# Nanobody design against an Imm-5-like domain

A tryptophan on a helical face is the landmark of this site, with arginines, histidines and small nonpolar residues gathered around it. The target is an Imm-5-like domain-containing protein from the Terrabacteria group. All structures and outcomes here come from a structural model: they are plausible predictions, not measurements.

Target sequence: MDLYFGELGAAFLETKKEDRTMDMNQFSLVKHDPEILKLLATTEHKAAAQWALDCLNRVLPVFEGKYPDEKIPMHAVQILKDWMNDKIPMWEARKYCWTVLKLARELEPQDKASCQIVRAASHCLATCHVPTHSEGTAMYAISAIQHLNREKSKADTIARMESERQWQMKRLLELREKSVSNAPVHP

Starting nanobody: QVKLEESGGGLVQAGGSLRLSCAASERTFIRYDVAWFRQAPGAEREFVAVIESYRGSTYYADSVKGRFTISRDNAKVTVYLQMNNLKREDTAVYFCAVFRDWADVDNVDEAKYWGQGTQVTVSS

A model of the two together, with the target as the first chain:
């Protein structure tokens, strides 16, 4: 935990997770990723926000197809974009995270995959405050993929989760490269 | 390591008030978002309220909004939960927990530290 949130995290995680479900114990991609957190520490804030949007958009269409009349996640995306375009301050933008989290709680007992997509949307919006929330978006997107594929073999599900994490990492690196190349010479 | 100690629990009649305290051993506490949770017998831990470190914004579960107030005193390294108009359904063990960001309160595994809990019992 201490490398993500402290120095003793790996031992703590191993001890606490011996009785957890097979899906949680076997899918390390749903754990915090120290490589991503290290990269985010030096990633430009709005690049981290764009990365969160890109990670979310990999799974958000599944939610929108299932709940076409539920606009809360789309509204969260628009609020983050408004913050990225300097239309609203961070402290106003992040308030909507509470509404997004309430939806996730309502979905959790009935539709875990959709719950995880909505949690990804909440972390996406929270990136306006703290760039490392974008890693939360990436993690919950992977968790959504896990739940969407529970009827497939374990090996197939792991492969899809690993492929998505590889895409997420590649995309983060691309956005970091664009940020450096396009950094304004003037404020 | 931050140690958290809850106090102020007890027996109170319905309609009454109680104030819980969460005191911390380390001043790094003032940089964290602090939440209260509660757990009734046979139930899962549920979110009650959170106060952020940055601007002091507060958020409440619907079941307590308007009745409970979370606040912090950084000089005393303490967070409080003022509970008014208590109801029988408020009976639970109340825990404080610290988070780097309140947006994570729905995932209890993201809490960095937990207190031991303090019992609140509301009688008719």
């Amino acid at each position: 935990m201490d490398l993500y949130f402290g120095e003793l995290g790996a031992a703590f995680l191993e001890t606490k997770k011996e009785d957890r479900t097979m899906d949680m114990n076997q899918f390390s991609l749903v754990k915090h990723d120290p490589e991503i957190l290290k990269l985010l520490a030096t990633t430009e804030h709005k690049a981290a926000a764009q990365w969160a949007l890109d990670c979310l958009n990999r799974v958000l269409p599944v939610f929108e197809g299932k709940y076409p009349d539920e606009k809360i996640p789309m509204h969260a995306v628009q609020i983050l974009k408004d913050w990225m375009n300097d239309k609203i301050p961070m402290w106003e933008a992040r308030k909507y995270c509470w509404t997004v989290l309430k939806l996730a709680r309502e979905l959790e007992p009935q539709d875990k995959a959709s719950c995880q997509i909505v949690r990804a949307a909440s972390h996406c919006l929270a990136t306006c405050h703290v760039p490392t929330h974008s890693e939360g978006t990436a993690m919950y997107a992977i968790s959504a993929i896990q739940h969407l594929n529970r009827e497939k073999s374990k090996a197939d599900t792991i492969a899809r989760m690993e492929s998505e994490r590889q895409w997420q990492m590649k995309r983060l690196l691309e956005l970091r490269e664009k940020s450096v190349s396009n950094a304004p010479v003037h404020p | 390591q931050v140690k958290l100690e809850e106090s102020g629990g007890g027996l109170v009649q319905a309609g009454g008030s109680l104030r819980l305290s969460c005191a911390a051993s380390e001043r790094t506490f003032i940089r964290y978002d602090v939440a209260w949770f509660r757990q009734a017998p046979g139930a899962e831990r549920e979110f009650v309220a959170v106060i952020e470190s940055y601007r002091g914004s507060t958020y409440y579960a619907d079941s307590v909004k308007g009745r409970f107030t979370i606040s912090r005193d950084n000089a005393k390294v303490t967070v409080y939960l003022q509970m008014n108009n208590l109801k029988r359904e408020d009976t639970a063990v109340y825990f404080c927990a610290v988070f780097r960001d309140w947006a994570d309160v729905d995932n209890v595994d993201e809490a960095k530290y937990w207190g031991q809990g303090t019992q609140v019992t509301v009688s008719s």

Numbering runs sequentially along each chain, without an antibody scheme. The tryptophan is target W98, and the binder meets it with framework F47, Y59 of CDR2 and W102 of CDR3. Binder E52 and D101 form salt bridges with target R94, D106 with target R105 and R119, and D62 with target K102. Binder Y54 and R55 rest on target M90 and W91, respectively. Each round edits the best design so far, called the template.

Round 1. Y54H with D106E is predicted to weaken binding. The histidine loses the tyrosine's contact with target M90. The glutamate lies against target L101 and still pairs with R105, but gives up R119 as the pose shifts. Keeping the charge is apparently not enough to hold both arginines.

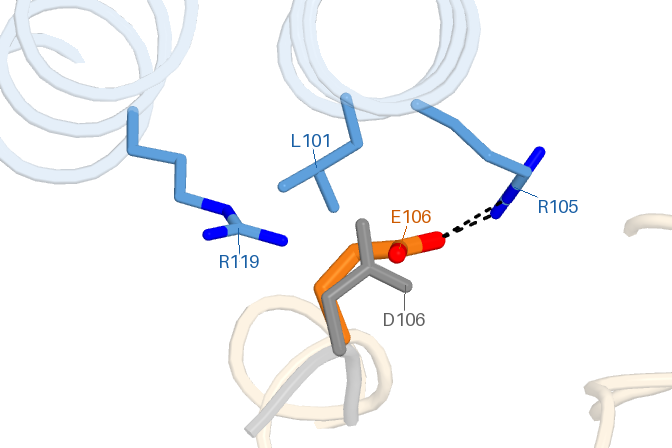
D106E beside target L101, R105 and R119, with the old side chain gray, the new one orange and target residues blue. Dashes in these pictures mark polar contacts in a single prediction; the description keeps to bonds found in a majority of the models.

Round 2. With Y59N and D101E, predicted affinity falls sharply. In the template, Y59 lies on target W98, while D101 pairs with target R94 and hydrogen-bonds to H129 and H133. The variant has no reliable pose, so its contacts are unknown. Asparagine offers less surface to a tryptophan, and glutamate may overreach that polar cluster.

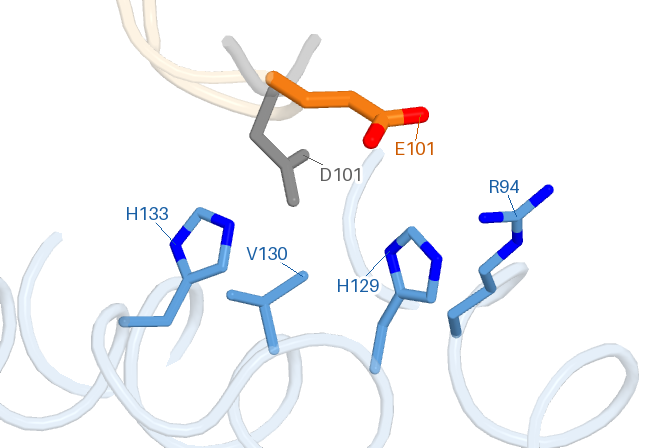
D101E near target R94, H129 and H133.

Round 3. Y54H, R100L and D106M together underperform badly in silico, and the model cannot place the binder with confidence. Binder R100 has no stable contact to lose. The likelier costs are the tyrosine on target M90 and the salt bridges to target R105 and R119, which neutral methionine cannot make.

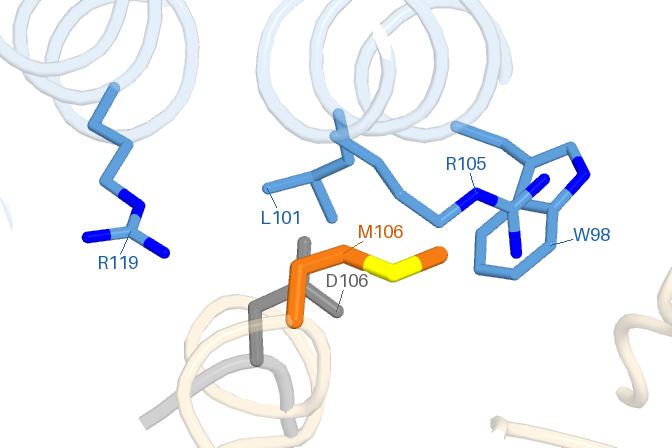
D106M with target W98, L101, R105 and R119.

Round 4. R100P, W102P and K112Q give a design that is inferior by the score, with an uncertain pose. Of the replaced residues, only W102 steadily engages the target, against R94, C97 and W98. Proline cannot cover that surface, and two new prolines may also reshape CDR3.

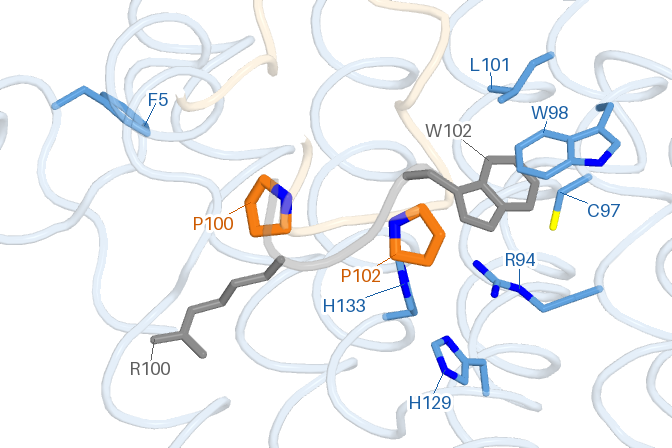
W102P and R100P around target R94, C97, W98 and H129.

Round 5. The set A103Y, D104K and D106W is predicted to be very damaging, leaving no dependable pose. Binder A103 and D104 only graze the area around target H123 and H133. Adding two large rings may crowd the loop, and trading two acids for a net positive charge probably suits this arginine-rich face poorly.

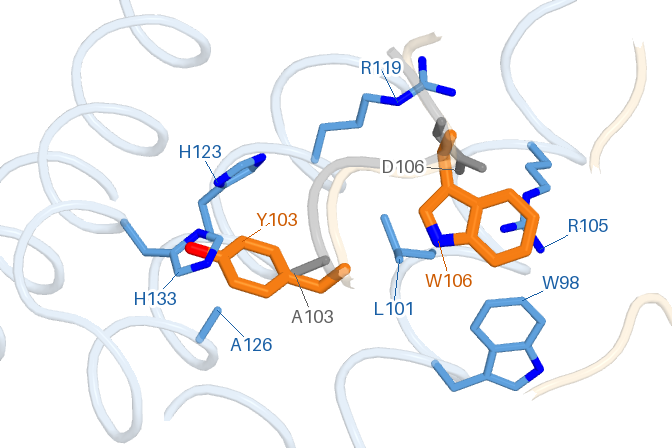
D106W and A103Y, laid onto the template's pose, near target R105, R119, H123 and H133.

Round 6. Y54T, D106E and E110D are predicted to weaken binding greatly, and the docking becomes unreliable. The template uses these positions to reach target M90, the R105 and R119 pair, and H32. Both acid swaps preserve charge, so altered reach or the missing aromatic ring is the more plausible cause.

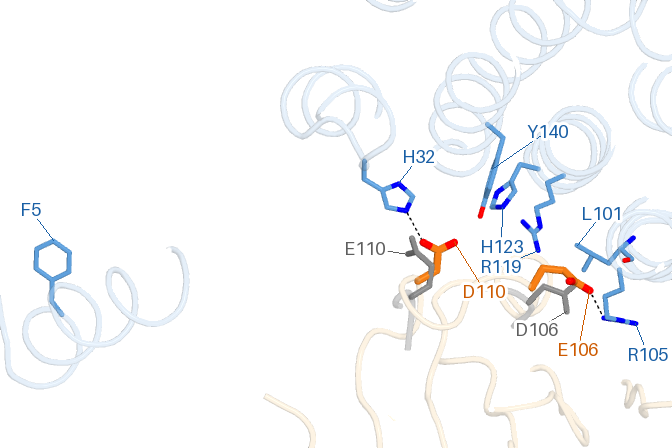
D106E and E110D with target H32, R105 and R119.

Round 7. After Y54R, A103G and D106S, predicted affinity drops steeply and no convincing complex emerges. Serine cannot balance target R105 and R119, and the ring on target M90 is gone. Glycine may also loosen CDR3 where it approaches target A126 and H133.

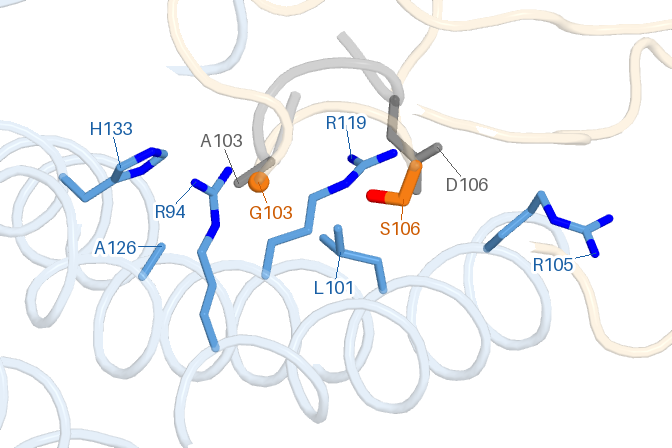
D106S and A103G near target R105, R119, A126 and H133.

Round 8. Y54R, D109E and K112R probably underperform in silico. The pose shifts, and binder 109 goes from brushing target K16 to resting on V30, while binder 112 still has no lasting partner. Arginine at 54 loses target M90, which may outweigh the new contact. The starting design remains the template.

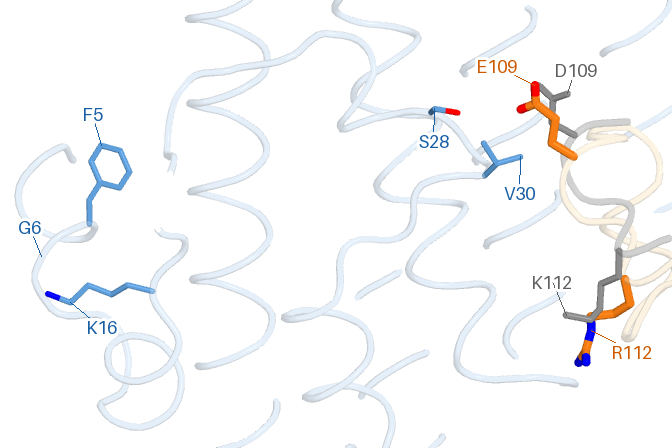
D109E and K112R with target K16, S28 and V30.

Round 9. W102F, A103V and E110K are predicted to strengthen binding. Phenylalanine keeps the tryptophan's contacts with target R94, C97 and W98. Where alanine made only glancing contact, valine settles against target C97, H123, A126 and H133. The lysine forfeits a hydrogen bond to target H32 and merely skims L29. Better filling at 103 is the natural explanation, though no variant isolates it. All three edits enter the template.

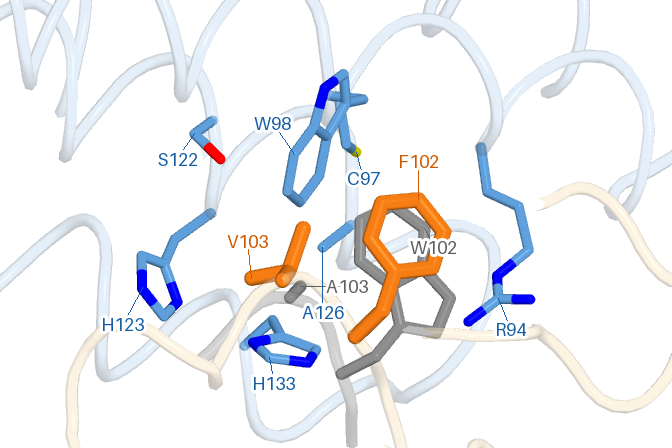
W102F and A103V against target R94, C97, W98, H123, A126 and H133.

Round 10. The combination of Y54K, D101L and V103R is far inferior by the score and lacks a trustworthy pose. Leucine cannot reproduce the aspartate's bonds to target R94, H129 and H133. Arginine is probably too long and polar for the valine's niche, and lysine replaces a ring that now spans target M90 and W91.

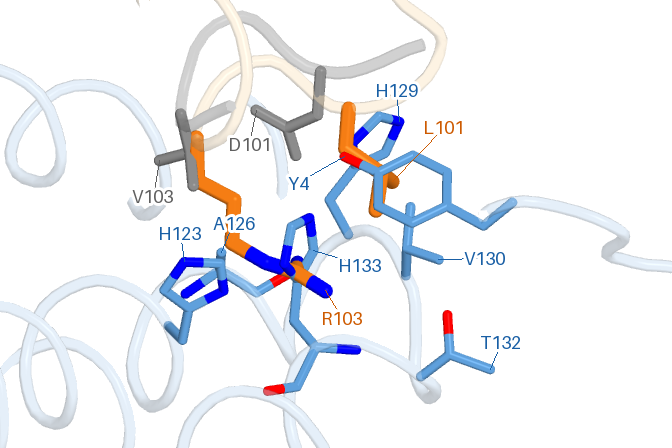
V103R and D101L, laid onto the template's pose, near target H123, A126, H129 and H133.

Round 11. With R31K and V105I, predicted affinity rises. Binder 31, in CDR1, has no persistent contact before or after. Valine at 105 only brushes target W98 and R105, whereas isoleucine sits against target W98 and L101. Its extra carbon plausibly improves the nonpolar fit. Both edits are carried forward.

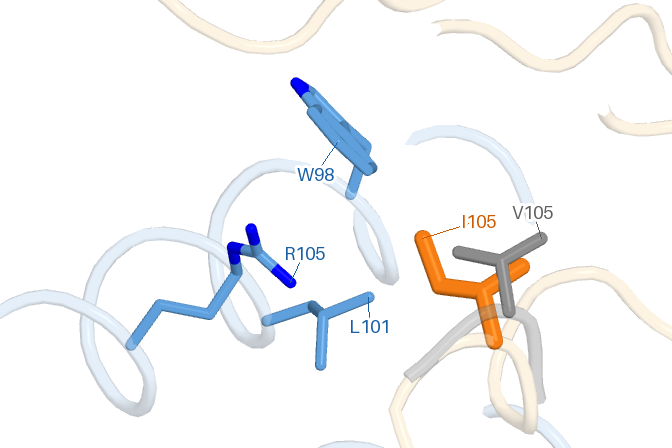
V105I beside target W98, L101 and R105.

Round 12. Y54P, D104P and D106S are predicted to be severely damaging, with the binder's placement unresolved. The edits remove the tyrosine from target W91 and the charge that pairs with target R105 and R119. The prolines may additionally strain both CDR2 and CDR3.

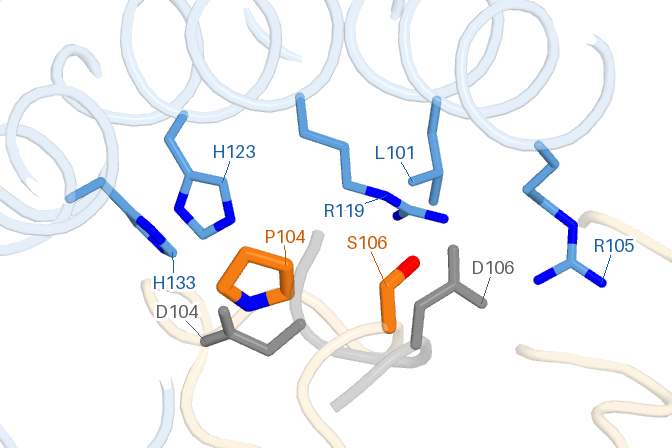
D106S and D104P, laid onto the template's pose, with target R105, R119, H123 and H133.

Round 13. E52D, R55G and R100P outperform the template in silico. The shorter acid keeps its salt bridge to target R94 in a shifted pose. Yet binder 55 lets go of target W91, binder 100 exchanges packing on target V130 for a light touch on H129, and binder I105 eases off target W98 and L101. These contacts do not explain the gain; more favorable loop geometry is one possibility. The template takes all three edits.

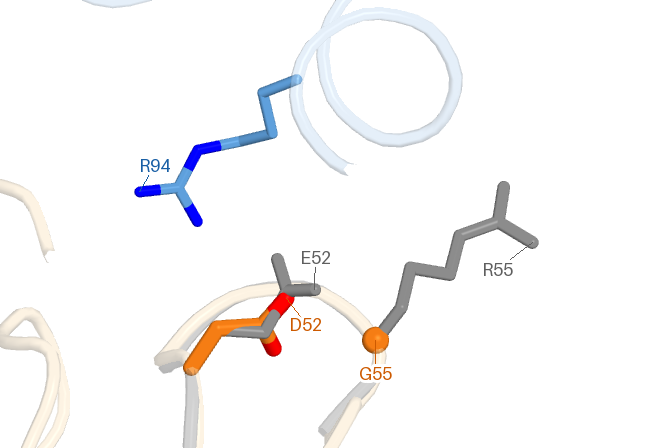
E52D and R55G near target R94, with the old binder laid onto the new pose.

Round 14. Y59H, D104E and I105R send predicted affinity far down, and no clear binding mode remains. Histidine offers target W98 a smaller, more polar ring than tyrosine. The binder's new arginine would also sit near the target's R105, where like charges may repel.

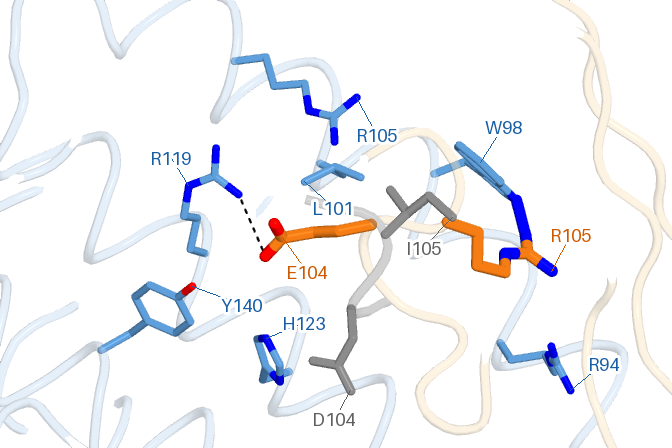
D104E and I105R with target W98, R105, R119 and H123.

Round 15. A design carrying Y54D, D106P and D109E is much inferior by the score, and its pose is doubtful. Binder D109 has no regular partner in the template, so suspicion falls on losing the ring against target M90 and W91 and the acid that joins target R105 and R119.

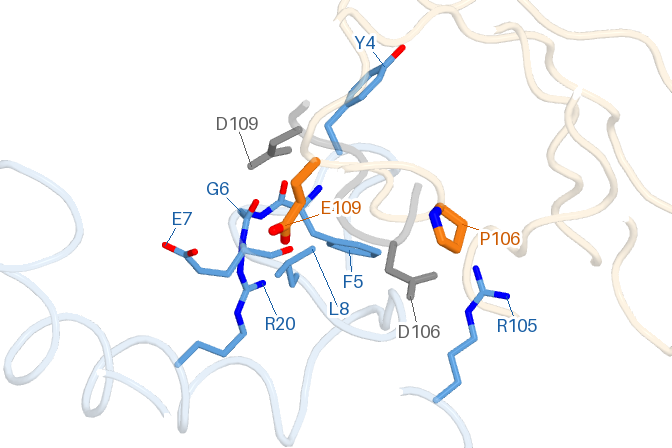
D106P and D109E, laid onto the template's pose, near target F5, L8, R20 and R105.

Round 16. V50L, D52K and D106Y are predicted to weaken binding markedly, with no secure pose to inspect. Binder V50 only skirts target W98, but both acids make salt bridges. Lysine reverses the charge facing target R94, and tyrosine removes the one facing R105 and R119, so both polar anchors are probably compromised.

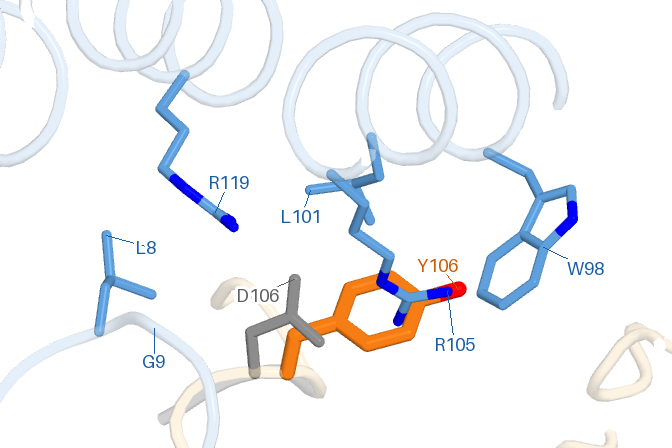
D106Y, laid onto the template's pose, with target W98, L101, R105 and R119.

Round 17. S57G with D106T underperforms heavily in silico and cannot be docked reliably. Binder S57 hardly reaches target K95, so the loss of the salt bridges to target R105 and R119 is the simpler explanation. Extra flexibility from the glycine could also contribute.

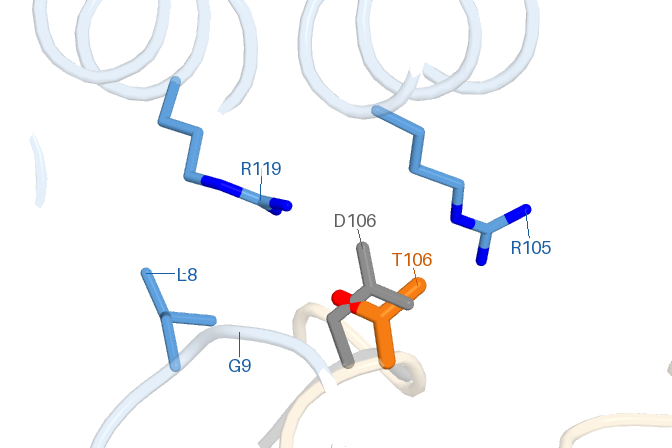
D106T, laid onto the template's pose, beside target R105 and R119.

The best design overall is the one from round 13, which has a confidently modelled interface and far outperforms the start in silico. It carries R31K, E52D, R55G, R100P, W102F, A103V, V105I and E110K.

Final nanobody: QVKLEESGGGLVQAGGSLRLSCAASERTFIKYDVAWFRQAPGAEREFVAVIDSYGGSTYYADSVKGRFTISRDNAKVTVYLQMNNLKREDTAVYFCAVFPDFVDIDNVDKAKYWGQGTQVTVSS

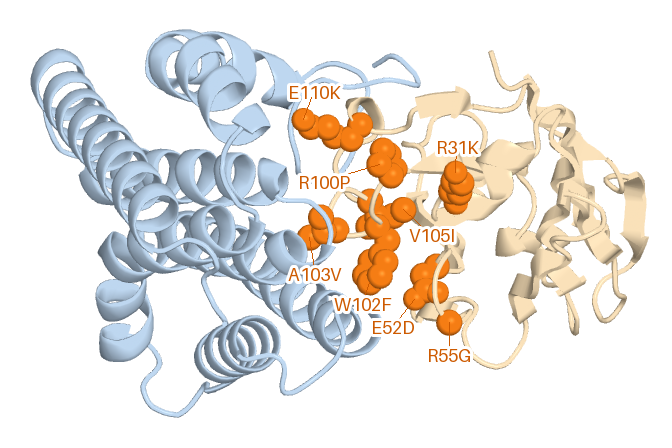
The final complex, with the target pale blue, the binder pale orange and side chains that differ from the start as orange spheres.

The predictions favor a binder that meets the target's arginines with short acids. In the final model, binder D33, D52 and D101 converge on target R94, with D101 also engaging target H129 and H133, while binder D106 spans target R105 and R119. Every variant that replaces D101 or D106 fares worse, even with glutamate, although those edits never occur alone.

Around these charges, the model prefers aromatic and compact nonpolar side chains. Binder F47, Y59 and F102 gather on target W98, and phenylalanine is large enough at 102. Binder Y54 covers target M90 and W91, and no design replacing it improves on its template. Binder V103 fits the niche lined by target L101, S122, H123, A126 and H133. By contrast, the starting contacts of binder R55 and E110 appear dispensable.

The predictions argue against neutralizing or reversing the anchoring acids, bringing positive charge near the target's arginines, stripping the aromatic cover, or putting a bulky or charged residue at binder 103. Glycine and proline need judging by position: the best design has them at 55 and 100, but they appear only in losing variants at binder 54, 57, 102, 103, 104 and 106.